Designing a minibinder against a PPM-type phosphatase domain

How does a small protein grip a surface that combines an exposed strand edge, an alanine-rich helix and scattered tryptophans and arginines? Backbone groups need hydrogen-bond partners, alanines offer little to hold, and charges are costly to bury. This is the problem posed by our target, a PPM-type phosphatase domain-containing protein from Alphaproteobacteria.

Target sequence: MIVGGARRALGGETWCGDAWGWRRVGAVDRIALVDGLGHGREAAAAADAALAAFATVDDGDPEQILRRMDEAARTTRGAAVVVACIEPAMRRLVVAGVGNVRAVLFGRRRVHIESVPGIVGTGIRAPRPLVLDWSDRDLLVMWTDGVATGLDIDRSLLRLKHEPDAVARQLLADYATGTDDAAVVCALLTGASP

Starting binder, 85 residues: SIEENIKKQLESFKKYFDIKLKVEEKDDKIIVKLKLKTKDSKDFKKIIKLQSIINKEDLKNKVEQSFNLKNEEGKDEFGFELDII

The two are predicted to dock like this:
Amino acid sequence: MIVGGARRALGGETWCGDAWGWRRVGAVDRIALVDGLGHGREAAAAADAALAAFATVDDGDPEQILRRMDEAARTTRGAAVVVACIEPAMRRLVVAGVGNVRAVLFGRRRVHIESVPGIVGTGIRAPRPLVLDWSDRDLLVMWTDGVATGLDIDRSLLRLKHEPDAVARQLLADYATGTDDAAVVCALLTGASP
Amino acid sequence: SIEENIKKQLESFKKYFDIKLKVEEKDDKIIVKLKLKTKDSKDFKKIIKLQSIINKEDLKNKVEQSFNLKNEEGKDEFGFELDII
């Protein structure tokens, strides 16, 4: 995959409670987007706890990764989280989300990825992941609730999908509500290397 | 300073990692090097070495800028967003 993202702290605060990271472990790409509850330093601390767990887990699907993130965030305010595993060899997306984080796969059709209610850090029952097939150059977009739920990508922006950082920045500029921390992550899904 | 801003962003990570940060400025570039070593010996010790090279020109035209740090060693990669203000 080619991944990029953008975030903005509420009201220009030093601390953004929305965070994202990515990994590559063997042939599997992974993304986490984390929305720490509230804003400011405590929200950032919740997001960082979850992201630290994501950085250290070498195996497992999104359910197992979410369990580790839940354990790490137990002393925090908690977070909403989406985790995606991208398997290029099988063109498979395995994804699970908890709370008010959103994900959509943009390909021939839009596939909305549903999250379960809950707060990572409270002893969640980790959800069973959704398994999707994808086509080469499908775009996975994930965003926090500081971004409008009606987020959409027009044709001019889709022409830039090979630059997911630029797409994420434009989506954040166009759709961030200004009422909360906001983040957008974009991943261009590509087939397996030869 | 850029180094002080990055240290603030990493403050919460200090609970989970021993952190070594090095920021070097050379000509038109800023080189950010980060080493994260896990504190929890029960899960095994993991050392993550990350680097980013940022053109100073890219910073002049933006209010907020994020960058991904990449693992310098091994087959495994980890990246996350840091802001430069």

All structures and binding effects here are computed rather than measured, and may be mistaken.

Initially, the binder's first helix and neighbouring Phe17 lie against the target's alanine-rich helix, while its fifth strand pairs with the backbone of target Trp22 and Arg24. Each candidate makes substitutions in the incumbent, the best binder so far, and is compared with it.

1. Q: What does E81S do in the fifth strand?
A: It is predicted to boost binding. Glu81 lay against target Ala6, Arg7 and Trp20, hydrogen-bonding to the last. Serine bonds to target Arg7 and pairs backbone to backbone with Trp20, so the smaller residue may let the strands close together here. E81S is carried forward.

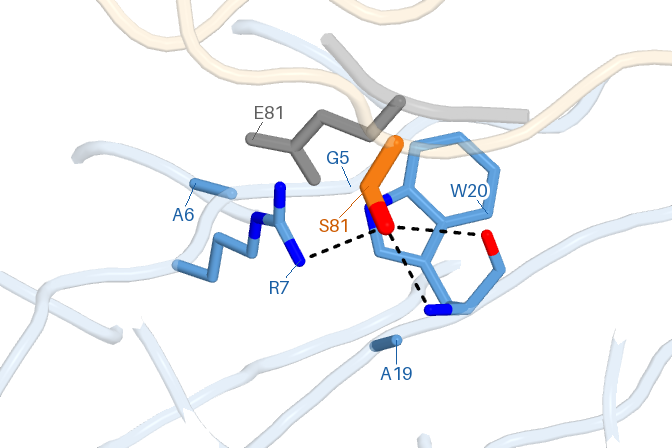
E81S near target Arg7 and Trp20, with the old side chain gray, the new one orange and target residues blue. Only one of the repeated predictions is pictured each time, with dashes for its possible hydrogen bonds; the text follows the consensus of the predictions, so the two can differ.

2. Q: How do K8W and Y16W in the first helix fare alongside terminal I85Y?
A: The candidate underperforms in silico. Binder Trp8 only grazes target Trp15, where lysine packed, and Tyr85 has no lasting partner. Binder Tyr16 covered target Ala52, Ala53 and Thr56, whereas tryptophan keeps only Ala52. Larger rings bring less contact here, though no single substitution can be blamed.

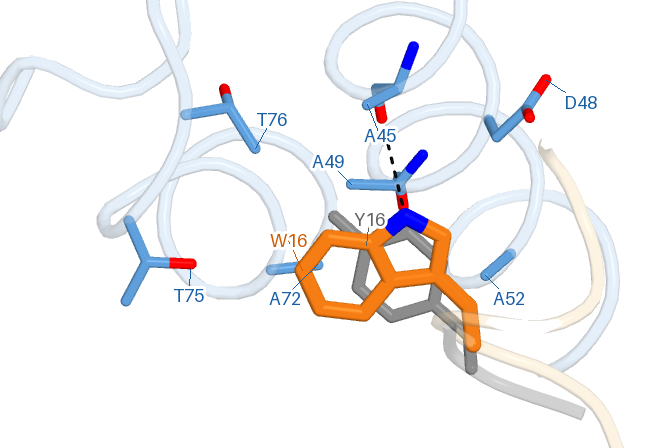
Y16W near target Ala49 and Ala52, with the old binder overlaid on the new pose.

3. Q: What follows from D76I, in the loop before the fifth strand?
A: Predicted affinity is lower. Aspartate skimmed target Arg24 through Gly26, while isoleucine settles on target Trp22. The binder shifts and its Tyr16 leaves target Ala53 and Thr56, suggesting that the new hydrophobic contact costs packing elsewhere.

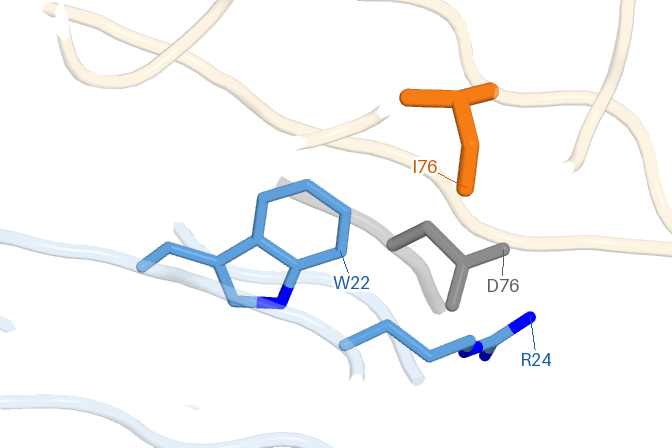
D76I near target Trp22 and Arg24, with the old binder overlaid on the new pose.

4. Q: What about K8I and F13Y in the first helix, with F80V in the fifth strand?
A: The candidate is predicted to bind far worse, and cannot be placed reliably. Binder Lys8 had rested on target Trp15, and Phe80 had brushed target Trp20. Binder Phe13 had covered target Leu51, Ala52 and Ala55, a nonpolar patch that may resist a hydroxyl, although that effect is not isolated.

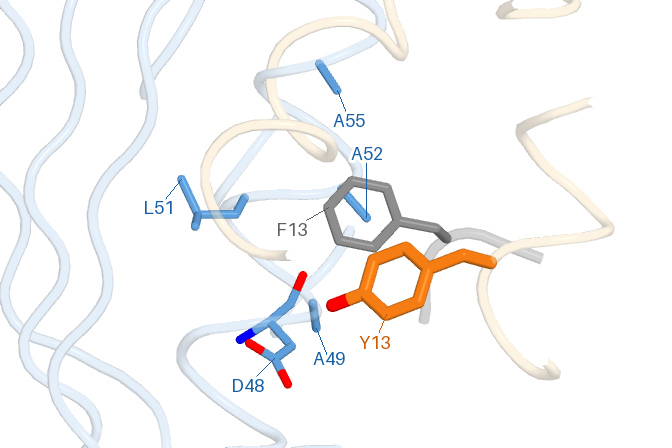
F13Y near target Leu51, Ala52 and Ala55, with the variant overlaid on the earlier pose.

5. Q: Suppose we combine helix substitution Y16L, loop substitution D76W and strand substitution L82P?
A: Predicted affinity is far lower, with no dependable binding geometry. The ring of binder Tyr16 no longer exists to cover the target helix. Binder Asp76 and Leu82 made only glancing contacts, but proline lacks a backbone NH and could distort the pairing strand.

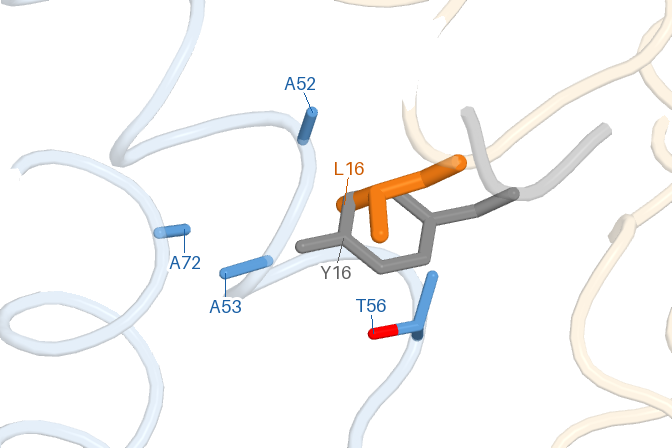
Y16L near target Ala52, Ala53 and Thr56.

6. Q: What happens when F13M, F17N and F78Q replace three interface phenylalanines?
A: The candidate underperforms badly in silico. Together the rings covered target Leu51, Ala52, Ala55, Thr56 and Arg23. None of their replacements holds a contact and the binder sits differently, which suggests that the cluster serves as an anchor.

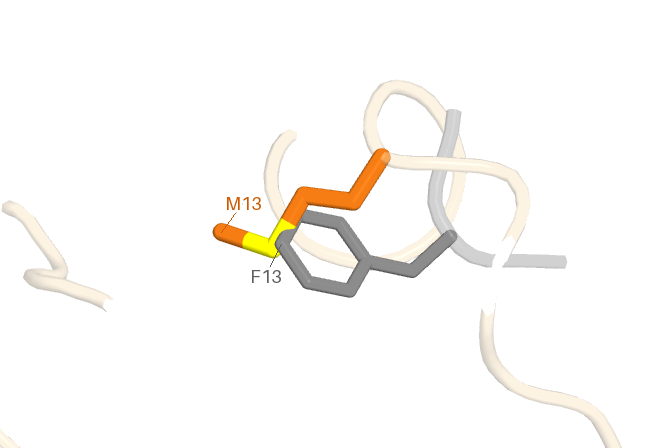
F13M, with the old binder overlaid on the new pose and no target residue close enough to draw.

7. Q: How does F44Y in a loop fare with G79F and S81E in the fifth strand?
A: The set is predicted to diminish binding sharply, and no trustworthy complex emerges. Binder Phe44 had no stable partner, but Gly79 and Ser81 paired with the backbone of target Trp22 and Trp20. A ring in place of glycine may obstruct that pairing, though the substitutions cannot be separated.

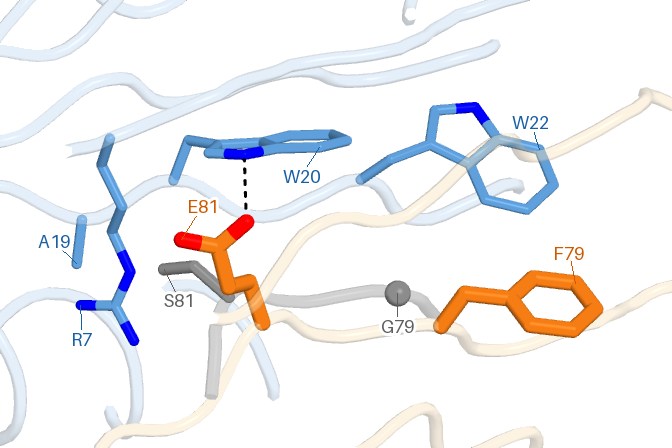
S81E and G79F near target Arg7, Trp20 and Trp22.

8. Q: What does Y16D do by itself in the first helix?
A: It is predicted to bind far worse. Tyrosine spanned target Ala52, Ala53 and Thr56, while aspartate reaches only Thr56. A short, charged side chain is probably a poor cover for alanine methyl groups.

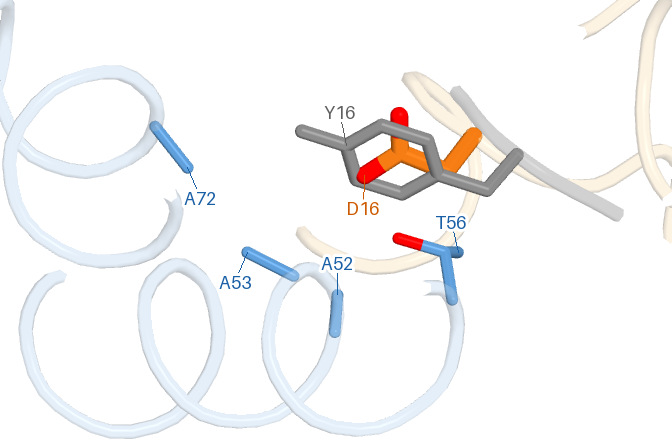
Y16D beside target Ala52, Ala53 and Thr56.

9. Q: And D76Y, E77Y and L82Q, in and beside the fifth strand?
A: Predicted affinity is much lower, and the binder's placement is uncertain. Of the original residues, Glu77 was the most engaged, lying on target Trp22 and holding Arg24 by backbone pairing and a salt bridge. Its replacement is a plausible but unproven cause.

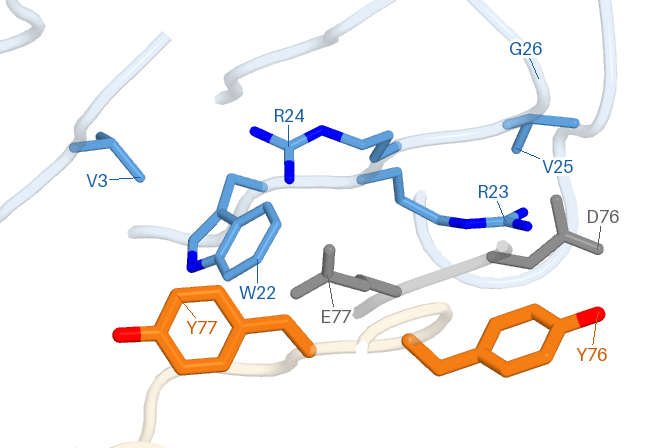
E77Y and D76Y near target Trp22 and Arg24, with the variant overlaid on the earlier pose.

10. Q: What if loop substitutions D43E and K75M accompany E77L?
A: This candidate is predicted to bind worse. Binder Glu43 and Met75 find no lasting partners. Leucine keeps the backbone pairing with target Arg24 but cannot form the salt bridge, and binder Ser81 loses its hydrogen bond to target Arg7. Either loss may contribute.

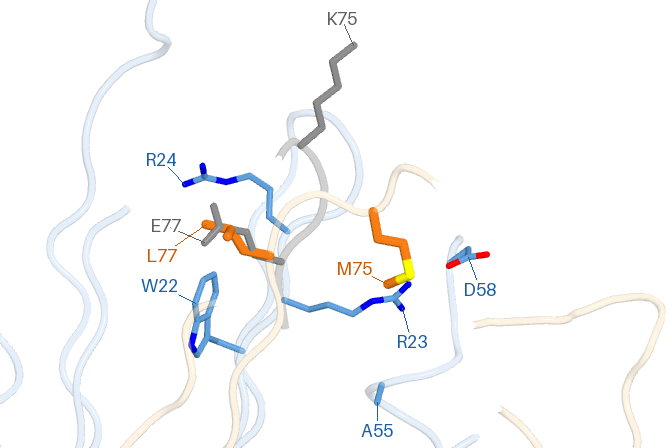
E77L and K75M near target Trp22, Arg23 and Arg24.

11. Q: How does F17I, exchanging one hydrophobic residue for another in the first strand, compare?
A: It underperforms by a wide margin in silico, leaving no reliable arrangement to inspect. Phenylalanine lay on target Ala55 and Thr56. Its reach and flat face may matter more than hydrophobicity alone.

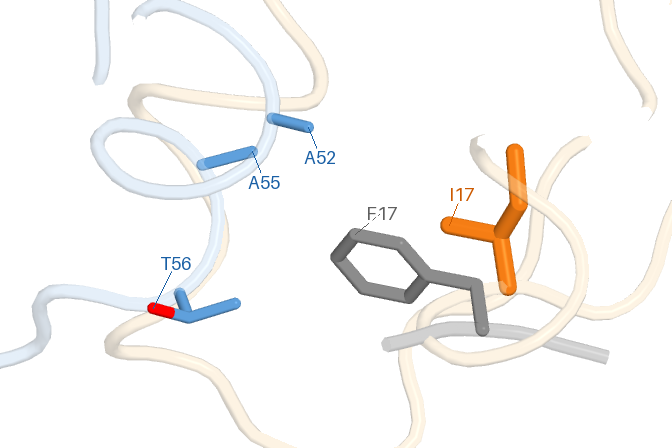
F17I near target Ala55 and Thr56, with the variant overlaid on the earlier pose.

12. Q: What comes of I48Y in the third strand?
A: Predicted affinity is higher. Isoleucine had no persistent contact, and tyrosine just reaches target Arg23 and Asp58. Elsewhere, binder Lys8 gains target Arg41 and binder Ile85 gains target Thr14 and Trp15, although binder Glu77 loses its salt bridge. The benefit may therefore be partly indirect. I48Y joins the incumbent.

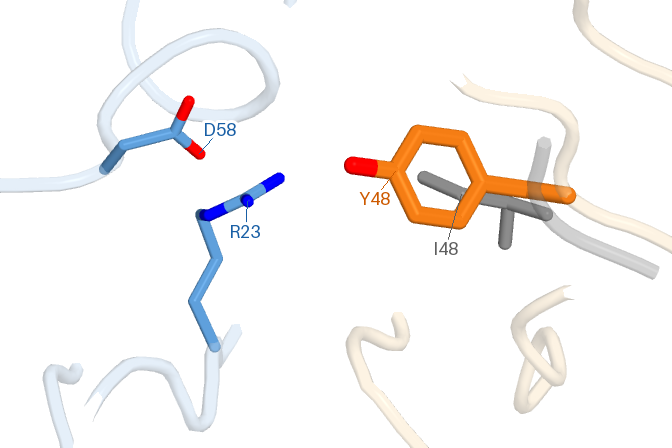
I48Y near target Arg23 and Asp58.

13. Q: What about N68K in the fourth strand, E72T in a loop and D83F in the fifth strand?
A: The candidate outperforms the incumbent in silico. Binder position 83 trades a salt bridge with target Arg7 for packing against Arg7 and Cys16. Binder Lys68 loses asparagine's hydrogen bond to target Trp22, and position 72 remains without a partner. The binder shifts, bringing its first helix against target Ala45 and Asp48. Credit belongs to the set, and all three are kept.

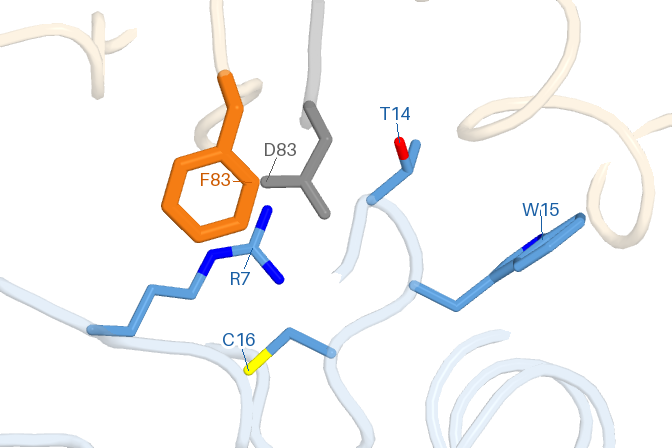
D83F near target Arg7, Trp15 and Cys16.

14. Q: What does E77I do alone in the fifth strand?
A: It is predicted to diminish binding. Backbone pairing with target Arg24 persists, and isoleucine adds packing there, so the local contacts do not explain the result. Farther away, binder Lys62 releases target Asp165 and Arg169, while binder Lys68 takes over the salt bridge.

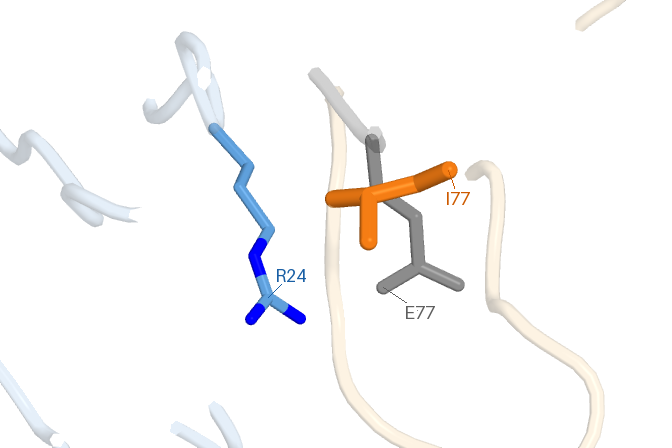
E77I beside target Arg24, with the old binder overlaid on the new pose.

15. Q: How does the charge reversal K8E play out in the first helix?
A: Predicted affinity is lower. Lys8 had a backbone-mediated hydrogen bond with target Trp15, while glutamate packs there and forms a salt bridge with target Arg41. However, binder Glu11 loses its own bridge to that arginine, and the helix loses packing on target Ala45 and Asp48. The glutamates may compete for one partner.

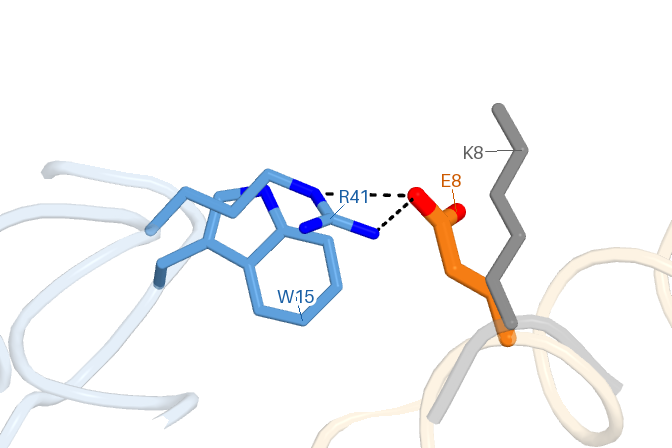
K8E near target Trp15 and Arg41, with the old binder overlaid on the new pose.

16. Q: What if S81E now restores the original glutamate?
A: Predicted affinity is about the same. Serine hydrogen-bonded to target Arg7, whereas glutamate forms a salt bridge there and also engages target Trp20. Serine's earlier advantage apparently depends on its surroundings. The incumbent stays.

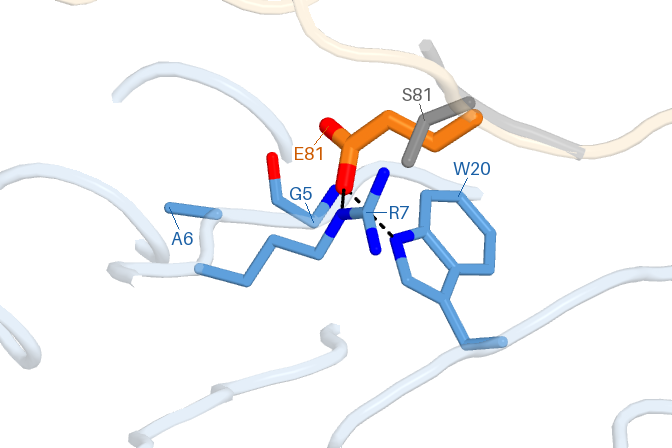
S81E near target Ala6, Arg7 and Trp20.

17. Q: And N5S, early in the first helix?
A: Predicted binding is essentially unchanged. Asparagine only brushed target Thr14 and serine has no regular partner, so little seems to be at stake. Binder Asn5 is retained.

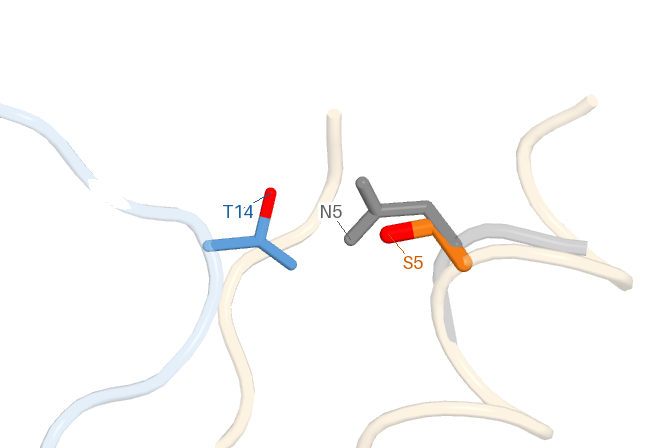
N5S near target Thr14.

18. Q: What results from combining F13Y in the helix, F44L in a loop and S81E in the fifth strand?
A: The candidate is predicted to bind far worse, and adopts another orientation. Binder position 13 loses target Asp48 and Leu51, position 44 moves from target Asp58 to Trp22, and position 81 leaves target Arg7 for Arg169. Because S81E alone was neutral, suspicion falls on the phenylalanine replacements, without singling out either.

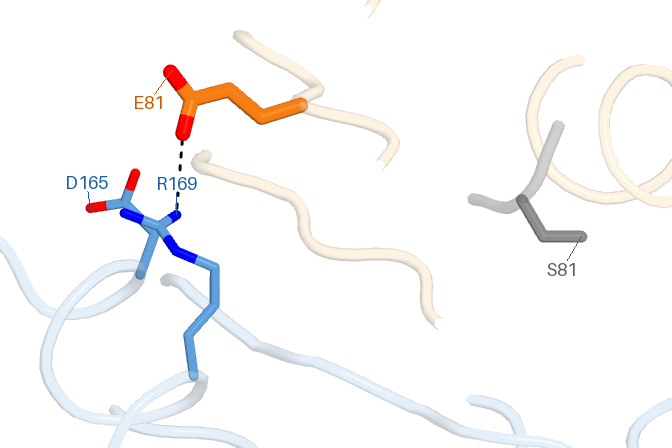
S81E near target Asp165 and Arg169, with the old binder overlaid on the new pose.

The best design is candidate 13, carrying I48Y, N68K, E72T, E81S and D83F. It is predicted to bind far better than the starting binder, with a confidently modelled interface.

Final sequence: SIEENIKKQLESFKKYFDIKLKVEEKDDKIIVKLKLKTKDSKDFKKIYKLQSIINKEDLKNKVEQSFKLKNTEGKDEFGFSLFII

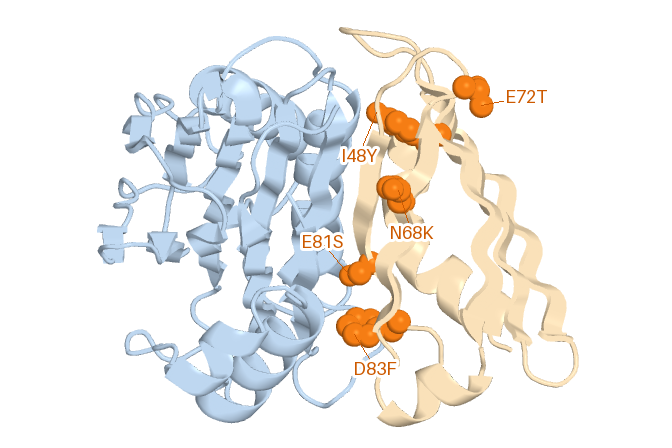
The final complex, with the target pale blue, the binder pale orange and side chains that differ from the start as orange spheres.

What, then, does this target want? The predictions favor aromatic cover for its helix from Asp48 to Thr56, supplied by binder Phe13, Tyr16, Phe17 and Phe78, with the clearest evidence at positions 16 and 17. They also favor a strand paired with target Trp22 and Arg24 through binder Gly79 and Glu77. Binder position 81 accepts serine or glutamate in the final setting.

Around this core, the predictions favor binder Tyr48, which ends up hydrogen-bonded to target Arg23 and the Ala55 backbone, and the set of substitutions that puts binder Phe83 against target Arg7 and Cys16. They argue against shrinking the central rings, placing isoleucine at binder position 76 or 77, and adding glutamate at position 8. More tentatively, since these came only in combinations, they discourage tyrosine at 13, bulk at 79 and proline in the pairing strand.